The target is a bacterial DUF3850 domain-containing protein.

Target sequence: MRQHHDLKSIPDHFQPSTEGRKTFEIRKDDRNFQVGDTVTLHEYCYDYYTGRQVSGRISYIDRFAQQEGYVVFALEWIGMWIVQ

Starting minibinder sequence: SEKLEKIIRNLEEGVKKVKEELEKYGLSPKIVRIKLLAIFVLAKMKVEEEYPDPEGEIEKLFEAYKEALKEYFGFTDEEVEDMREEAKLYMPQ

The two are predicted to dock like this:
Amino acid sequence: MRQHHDLKSIPDHFQPSTEGRKTFEIRKDDRNFQVGDTVTLHEYCYDYYTGRQVSGRISYIDRFAQQEGYVVFALEWIGMWIVQ
Amino acid sequence: SEKLEKIIRNLEEGVKKVKEELEKYGLSPKIVRIKLLAIFVLAKMKVEEEYPDPEGEIEKLFEAYKEALKEYFGFTDEEVEDMREEAKLYMPQ
Repeated sequence: MRQHHDLKSIPDHFQPSTEGRKTFEIRKDDRNFQVGDTVTLHEYCYDYYTGRQVSGRISYIDRFAQQEGYVVFALEWIGMWIVQ
Repeated sequence: SEKLEKIIRNLEEGVKKVKEELEKYGLSPKIVRIKLLAIFVLAKMKVEEEYPDPEGEIEKLFEAYKEALKEYFGFTDEEVEDMREEAKLYMPQ
């Protein structure tokens, strides 16, 4: 029922997420995102993962742009860590 | 052009609909801001897809967005500029 999603985030988007300046995602609606799902953003630079990640739970979903193939969802952060 | 005018009309209708939803359902300020930012980001993405050198079209889009935010939400010029700056965090690379 409740799912987990692993998504890539480029450094220019990842850093503001860690700082609380970026609080939602605009993503292709290519999986079944639902309120209550968990999401981990993995910092990804060109062709490698940096090792930084941040996780949250989807608190709000808006599909007003679904006809254009996009979903918008807000995250409430659970934690951040570095995978070494 | 007809393409830009359609994109602008859709953006303006989107902003108006957020105001209508706020009045009808009582959306939180956070949700309102998310919706308004996403409207601009998605419209800007479409302009960038349709126009090879889109600087002028983007400025026209922003002016329409500014006027809609002022009309429906009473934004100041400073608040509108803050929206434009924040939108950069959501533009694809």

All structures and binding effects described here are computed predictions, not measurements.

How does a candidate with Lys30→Asn and Ala38→Phe compare with the starting design?

It is predicted to perform far worse, so neither replacement is kept. Both sit in the binder's second helix. Position 30 trades a salt bridge with target Glu76 for contact with target Phe24. Ala38 rests against the target's Phe64 and Val72, whereas the phenylalanine reaches its Ile26, Phe64, Ala65 and Tyr70. Nearby, binder Lys35 loses its hydrogen bond to target Tyr60, and binder Leu37 and Val41 lose their packing. The ring may wedge the helix away, though the effects of the two replacements cannot be separated.

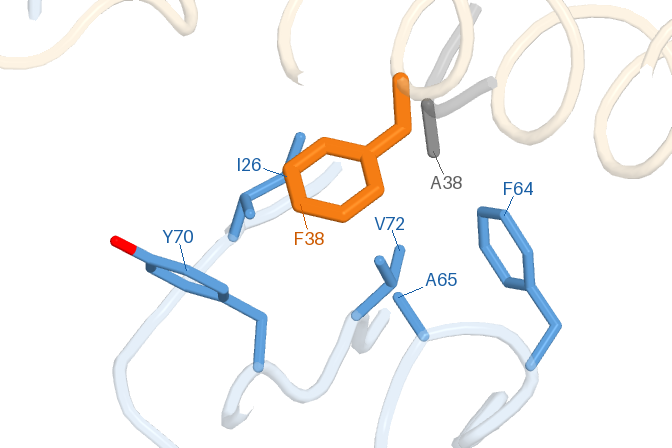
Ala38→Phe, with the old side chain in gray, the new one in orange, and target Ile26, Phe64, Ala65, Tyr70 and Val72 in blue. In every panel, a dashed line is a polar contact in that particular model; only those that persist from model to model count as bonds in the text.

Is the binder expected to bind the target better with Met91→Gly?

Yes, predicted binding is better, and this becomes the best design so far. In the binder's terminal loop, the backbone of Met91 hydrogen-bonds to target His13, which glycine only grazes. Binder Tyr90 also loses a hydrogen bond to the backbone of target Thr23. However, binder Gln93 exchanges packing against target Ile10 for a hydrogen bond to its backbone and gains contact with target Arg27. Glycine's flexibility may let the tail settle more favorably.

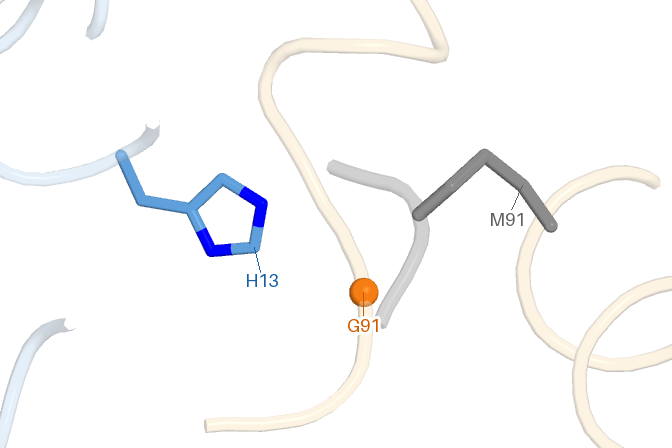
Met91→Gly beside target His13.

Do Lys30→Arg and Ala38→Leu improve predicted binding to the target?

No, they make it far worse and are dropped. Binder Lys30 has no stable partner in the best design so far, and arginine merely brushes target Thr23. Leucine at 38 keeps alanine's contact with target Val72 but meets target Ile26 instead of Phe64, while binder Leu42 leaves that same Ile26 and gains target Gln67. Crowding at 38 is again plausible, although position 30 changes too.

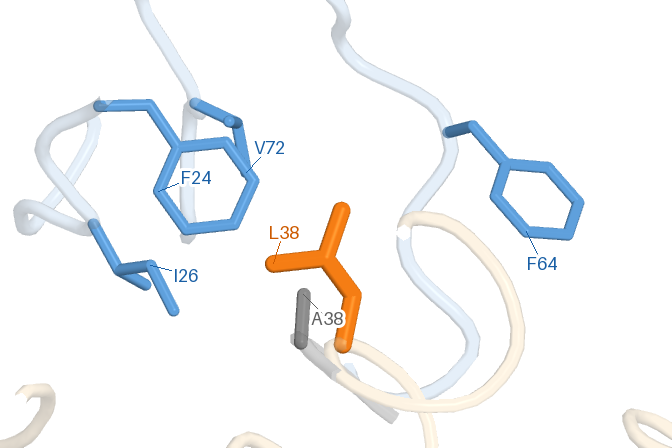
Ala38→Leu among target Phe24, Ile26, Phe64 and Val72.

Would you expect Leu89→Val to push the binder's affinity up or down?

Down, according to the prediction, so leucine stays. From the binder's fourth helix, Leu89 lies against target Pro16, Arg21 and Lys22. Valine retains Pro16 and Lys22 but no longer reaches Arg21. The shorter reach could matter, as could valine's branching next to the backbone, which generally suits helices less well.

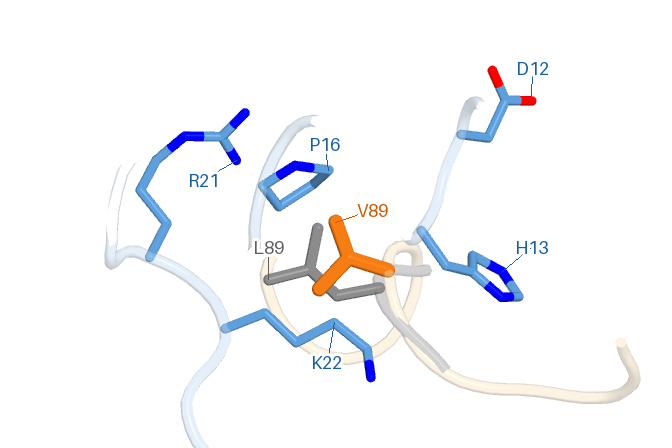
Leu89→Val near target Pro16, Arg21 and Lys22.

True or false: Leu89→Ala weakens predicted binding?

False; modelled binding barely shifts, and Leu89 is retained. Alanine keeps leucine's contact with target Pro16, gives up packing against target Arg21 and Lys22, and hydrogen-bonds to that lysine through its backbone. Losing Arg21 is therefore unlikely to explain valine's result by itself. Alanine may compensate through the new hydrogen bond or its strong preference for helices.

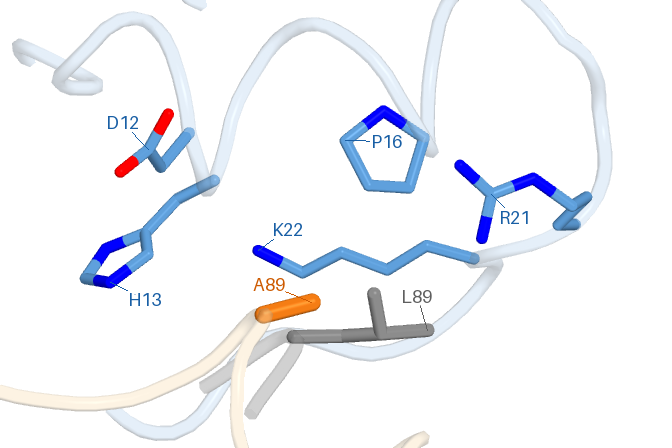
Leu89→Ala near target Pro16, Arg21 and Lys22.

How does a candidate with Ile34→Gly and Leu42→Met fare against the best design so far?

It is predicted to fall far short and is set aside. Binder Ile34 rests on target Phe24, whereas glycine makes no lasting contact. Methionine at 42 preserves leucine's contacts with target Ile26 and Tyr70 and adds Gln67 and Val72, but binder Ala38 loses target Phe64. Glycine both removes a hydrophobic side chain and tends to destabilize helices, making it the likelier cause, though this candidate does not isolate it.

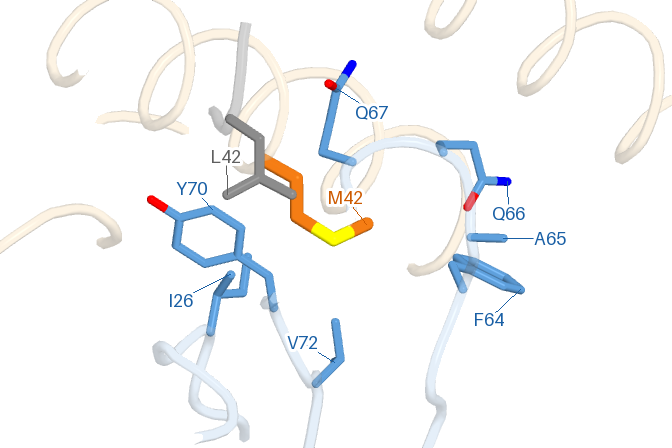
Leu42→Met among target Ile26, Gln67, Tyr70 and Val72.

Is the binder predicted to hold the target better with Ile31→Asn?

No, computed binding is far worse, and isoleucine stays. In the binder's second helix, Ile31 sits against target Tyr60, which asparagine hardly reaches. A small polar amide is probably a poor substitute for a hydrocarbon surface next to this aromatic residue. A new contact between binder Leu42 and target Gln67 does not make up the difference.

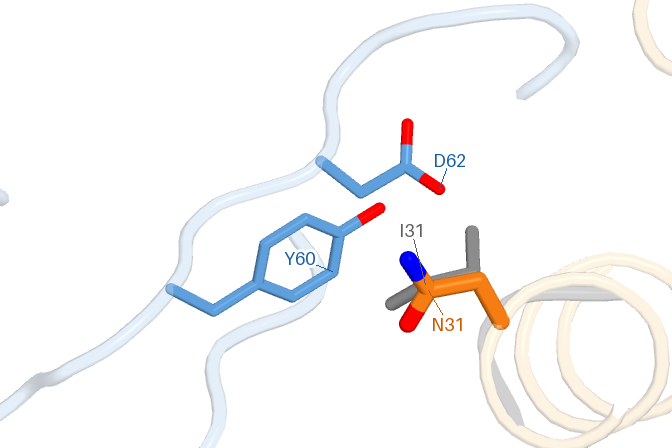
Ile31→Asn beside target Tyr60 and Asp62.

Does Tyr90→Trp improve modelled binding?

No, it makes predicted binding much worse and is not kept. Tyr90, in the binder's terminal loop, lies against target Lys22 and Phe24. Tryptophan keeps those partners and adds target Thr23, so the contacts do not explain the drop. The larger ring may simply fit less comfortably.

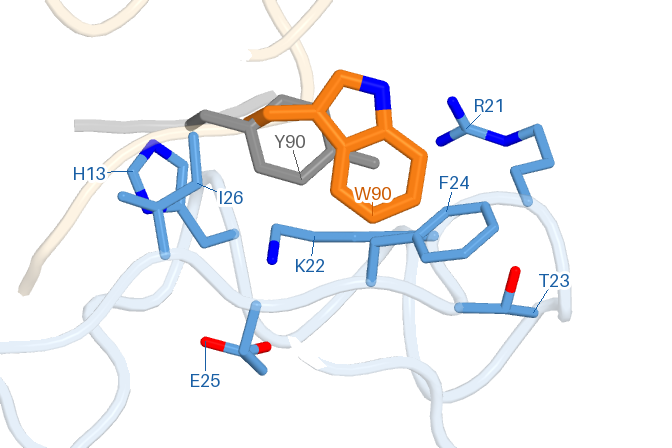
Tyr90→Trp with target Lys22, Thr23 and Phe24.

Which way do Ile39→Met and Val41→Ile move the expected affinity?

Up, in the prediction, and both are carried forward with Gly91 as the best design so far. These second-helix positions keep their partners: 39 still meets target Phe64, and 41 still meets target Ile26. Binder Tyr90 also regains its hydrogen bond to the backbone of target Thr23. Flexible methionine and slightly larger isoleucine may fit this hydrophobic surface more closely, but neither can be credited alone.

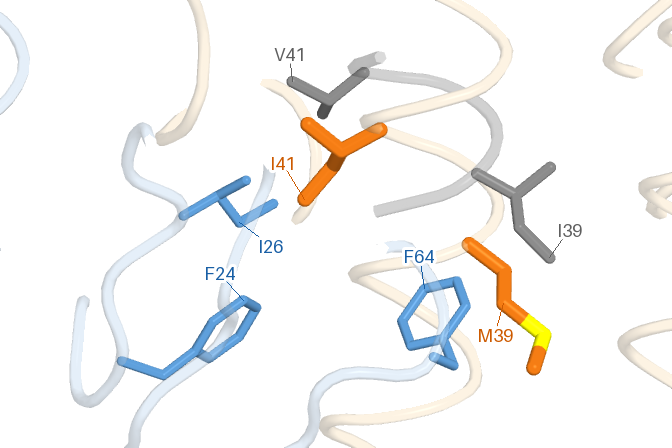
Val41→Ile and Ile39→Met with target Phe24, Ile26 and Phe64.

True or false: Ala38→Arg with Met39→Gln is expected to make a weaker binder?

True; it is predicted to be far weaker, and both replacements are discarded. Beforehand, binder Ala38 contacts target Phe64 and Val72, and binder Met39 also leans on Phe64. Afterward, the binder cannot be placed reliably on the target, so its new contacts are unknown. Putting charged and polar groups on a hydrophobic patch is a plausible cause.

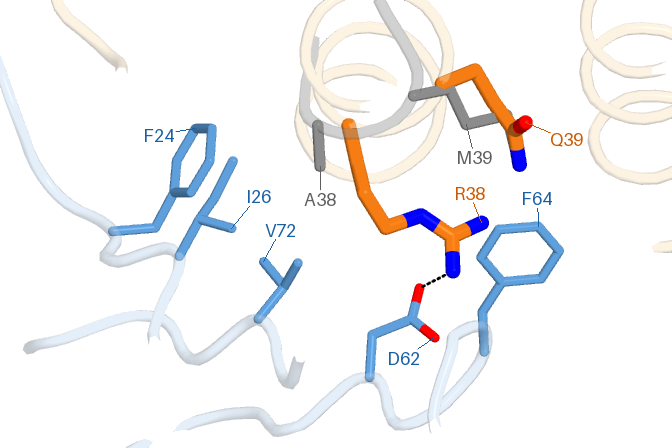
Ala38→Arg and Met39→Gln with target Asp62, Phe64 and Val72.

How does Lys35→His affect the binder relative to the best design so far?

It is predicted to underperform by a wide margin, so lysine remains. Binder Lys35 hydrogen-bonds to target Tyr60 and forms a salt bridge with target Asp62. Histidine touches and hydrogen-bonds to both, but the salt bridge disappears, and binder Leu42 loses target Phe64. Histidine is shorter and mostly uncharged at neutral pH, which suggests that lysine's charge and reach matter here.

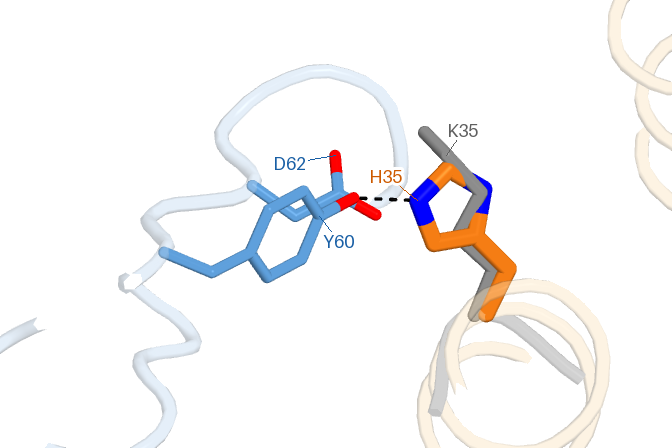
Lys35→His beside target Tyr60 and Asp62.

Is the binder expected to bind better with Ala38→Arg alone?

No, predicted binding is far worse, and alanine stays. Arginine keeps contact with target Val72, forms a salt bridge with target Asp62, and hydrogen-bonds to the backbone of target Phe64 instead of packing against that residue. Meanwhile, binder Leu42 loses target Ile26, and binder Tyr90 loses its bond to target Thr23. Alongside the phenylalanine and leucine candidates, this isolated replacement suggests that position 38 has little room, even for a side chain that finds polar partners.

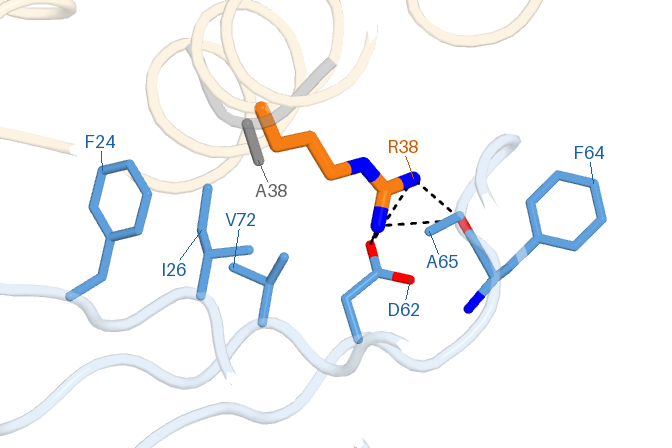
Ala38→Arg among target Ile26, Asp62, Phe64 and Val72.

Do Ile34→Lys and Gln93→Asp improve computed binding?

No, they make it far worse, and neither is kept. Binder position 34 trades packing against target Phe24 for a hydrogen bond to target Thr23. Aspartate at 93 retains glutamine's hydrogen bonds to target Ile10 and His13 and adds a salt bridge with target Arg27, but sits near the like charge of target Glu25. The binder shifts, and its Ile31, Leu37 and Ala38 lose target Tyr60, Phe24 and Phe64, respectively. Lost hydrophobic packing and charge repulsion could both contribute.

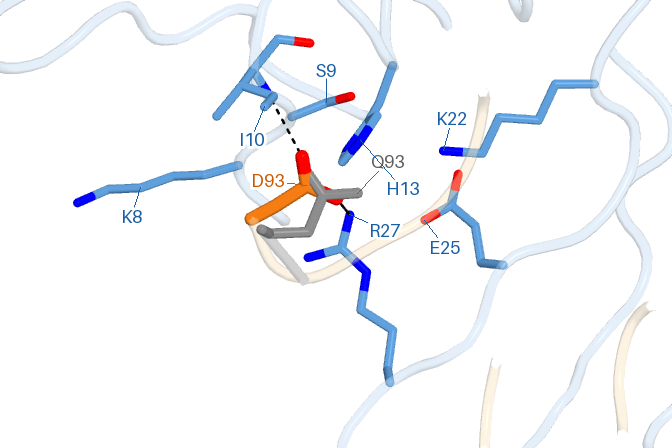
Gln93→Asp with target Ser9, Ile10, His13, Glu25 and Arg27.

Would you expect Glu86→Thr and Gly91→Pro to raise or lower affinity?

They lower predicted affinity and are left behind. Binder Glu86, in the fourth helix, only skims target Arg21, and threonine finds no consistent partner. Proline at 91, like glycine, makes only glancing contact with target His13. Binder Tyr90 gains a hydrogen bond to the backbone of target Phe24, but binder Gln93 loses its bond to target Ile10. Rigid proline may undo the tail arrangement that glycine allows, though threonine could share responsibility.

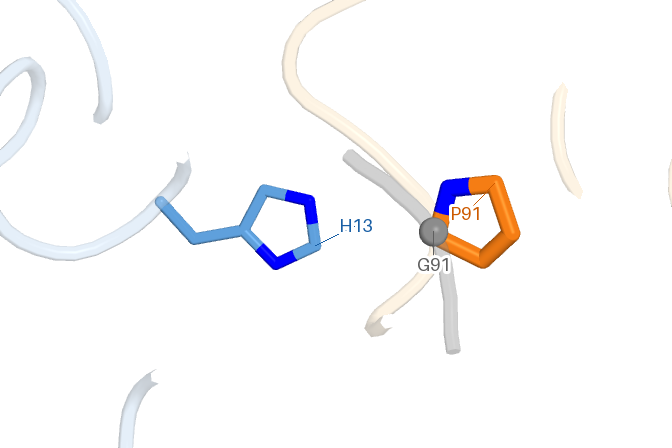
Gly91→Pro beside target His13.

True or false: Leu4→Phe with Lys46→Pro weakens modelled binding?

True; predicted binding becomes far weaker, and the pair is rejected. Position 4, in the binder's first helix, has no persistent target contact with either side chain. Binder Lys46 forms a salt bridge with target Glu68, and proline loses that contact altogether. Proline may also distort the second helix, while phenylalanine could disturb the binder's own packing; these effects cannot be told apart here.

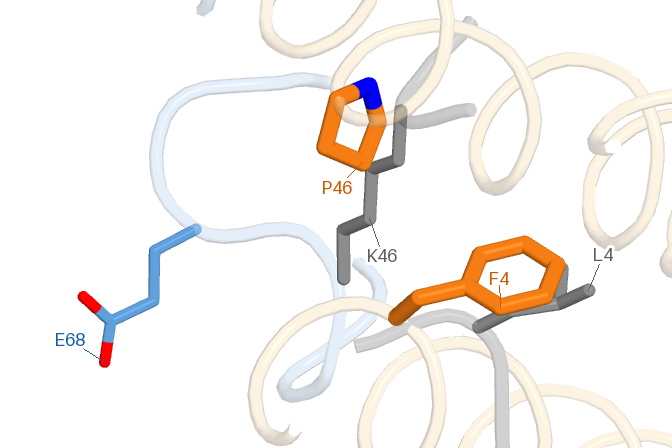
Lys46→Pro and Leu4→Phe, shown with target Glu68.

How does a candidate with Ile41→Trp compare with the best design so far?

It is predicted to do far worse, so isoleucine is retained. Tryptophan keeps isoleucine's contact with target Ile26 and extends to target Tyr70. Binder Leu42 loses its contact with that Ile26, while binder Tyr90 gains one. The bulky ring probably disrupts the fit of its neighbors at a site that accommodates the smaller valine and isoleucine.

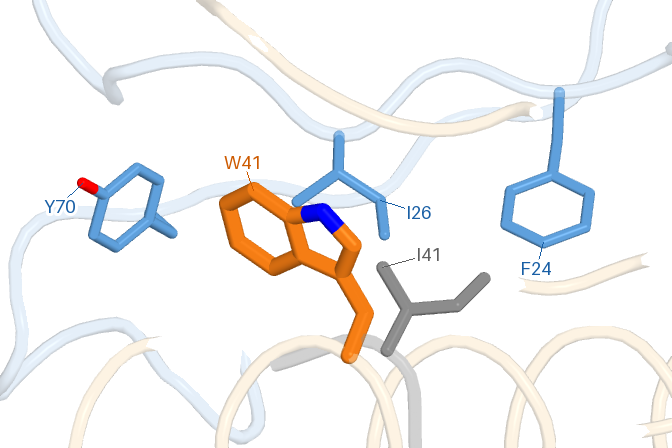
Ile41→Trp among target Phe24, Ile26 and Tyr70.

Is the binder predicted to bind better with Gly91→Gln and Gln93→Trp?

No, modelled binding is far worse, and neither is adopted. Where glycine only grazes target His13, glutamine at 91 hydrogen-bonds to it through the binder's backbone. Tryptophan at 93 lies against target Ile26, giving up Gln93's hydrogen bonds to target Ile10 and His13 and its contact with target Arg27. Losing that polar attachment may be costly, as may losing glycine's flexibility.

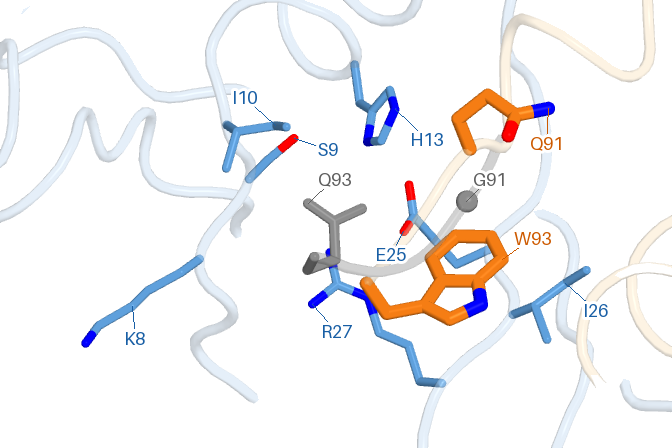
Gln93→Trp and Gly91→Gln with target Ile10, His13, Ile26 and Arg27.

Which design comes out best overall?

It is the candidate combining Met91→Gly, Ile39→Met and Val41→Ile. It is predicted to bind better than the starting design, and its interface is modelled with confidence.

Final sequence: SEKLEKIIRNLEEGVKKVKEELEKYGLSPKIVRIKLLAMFILAKMKVEEEYPDPEGEIEKLFEAYKEALKEYFGFTDEEVEDMREEAKLYGPQ

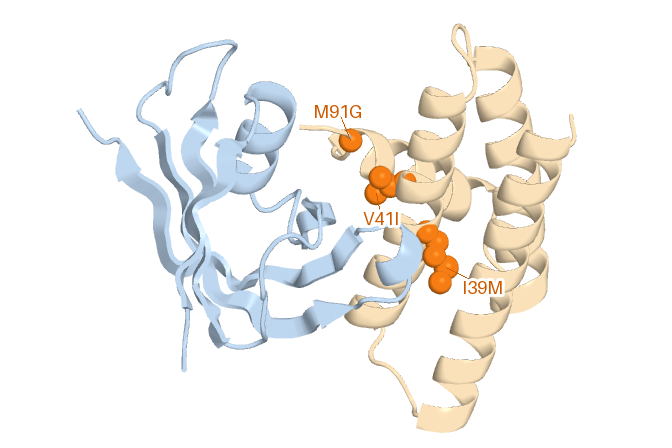
The whole final complex, with the target in pale blue, the binder in pale orange, and the side chains that differ from the start as orange spheres.

What does this target want from a binder?

The predictions favor a closely fitting hydrophobic face on the binder's second helix. Binder Ile31 meets target Tyr60, while binder Ile34 and Leu37 cover target Phe24. The binder's Met39, Ile41, Leu42 and Met45 spread over the target's Ile26, Phe64 and Tyr70, with a small alanine at 38 against target Phe64 and Val72. Positive side chains complement this face, with binder Lys35 and Lys46 pairing with target Asp62 and Glu68.

Toward the binder's tail, the predictions favor leucine or alanine at 89 against target Pro16, tyrosine at 90 against target Lys22 and Phe24, flexible glycine at 91, and glutamine at 93 to hydrogen-bond with target Ile10 and His13.

They disfavor arginine at binder position 38, and probably bulk there in general, as well as tryptophan at 41 or 90, asparagine at 31, histidine at 35 and valine at 89. Glycine or lysine at 34 and proline at 46 or 91 also look unfavorable, though that evidence comes only from paired replacements. Throughout, new contacts are no guarantee of better predicted binding, especially when they displace the existing hydrophobic packing.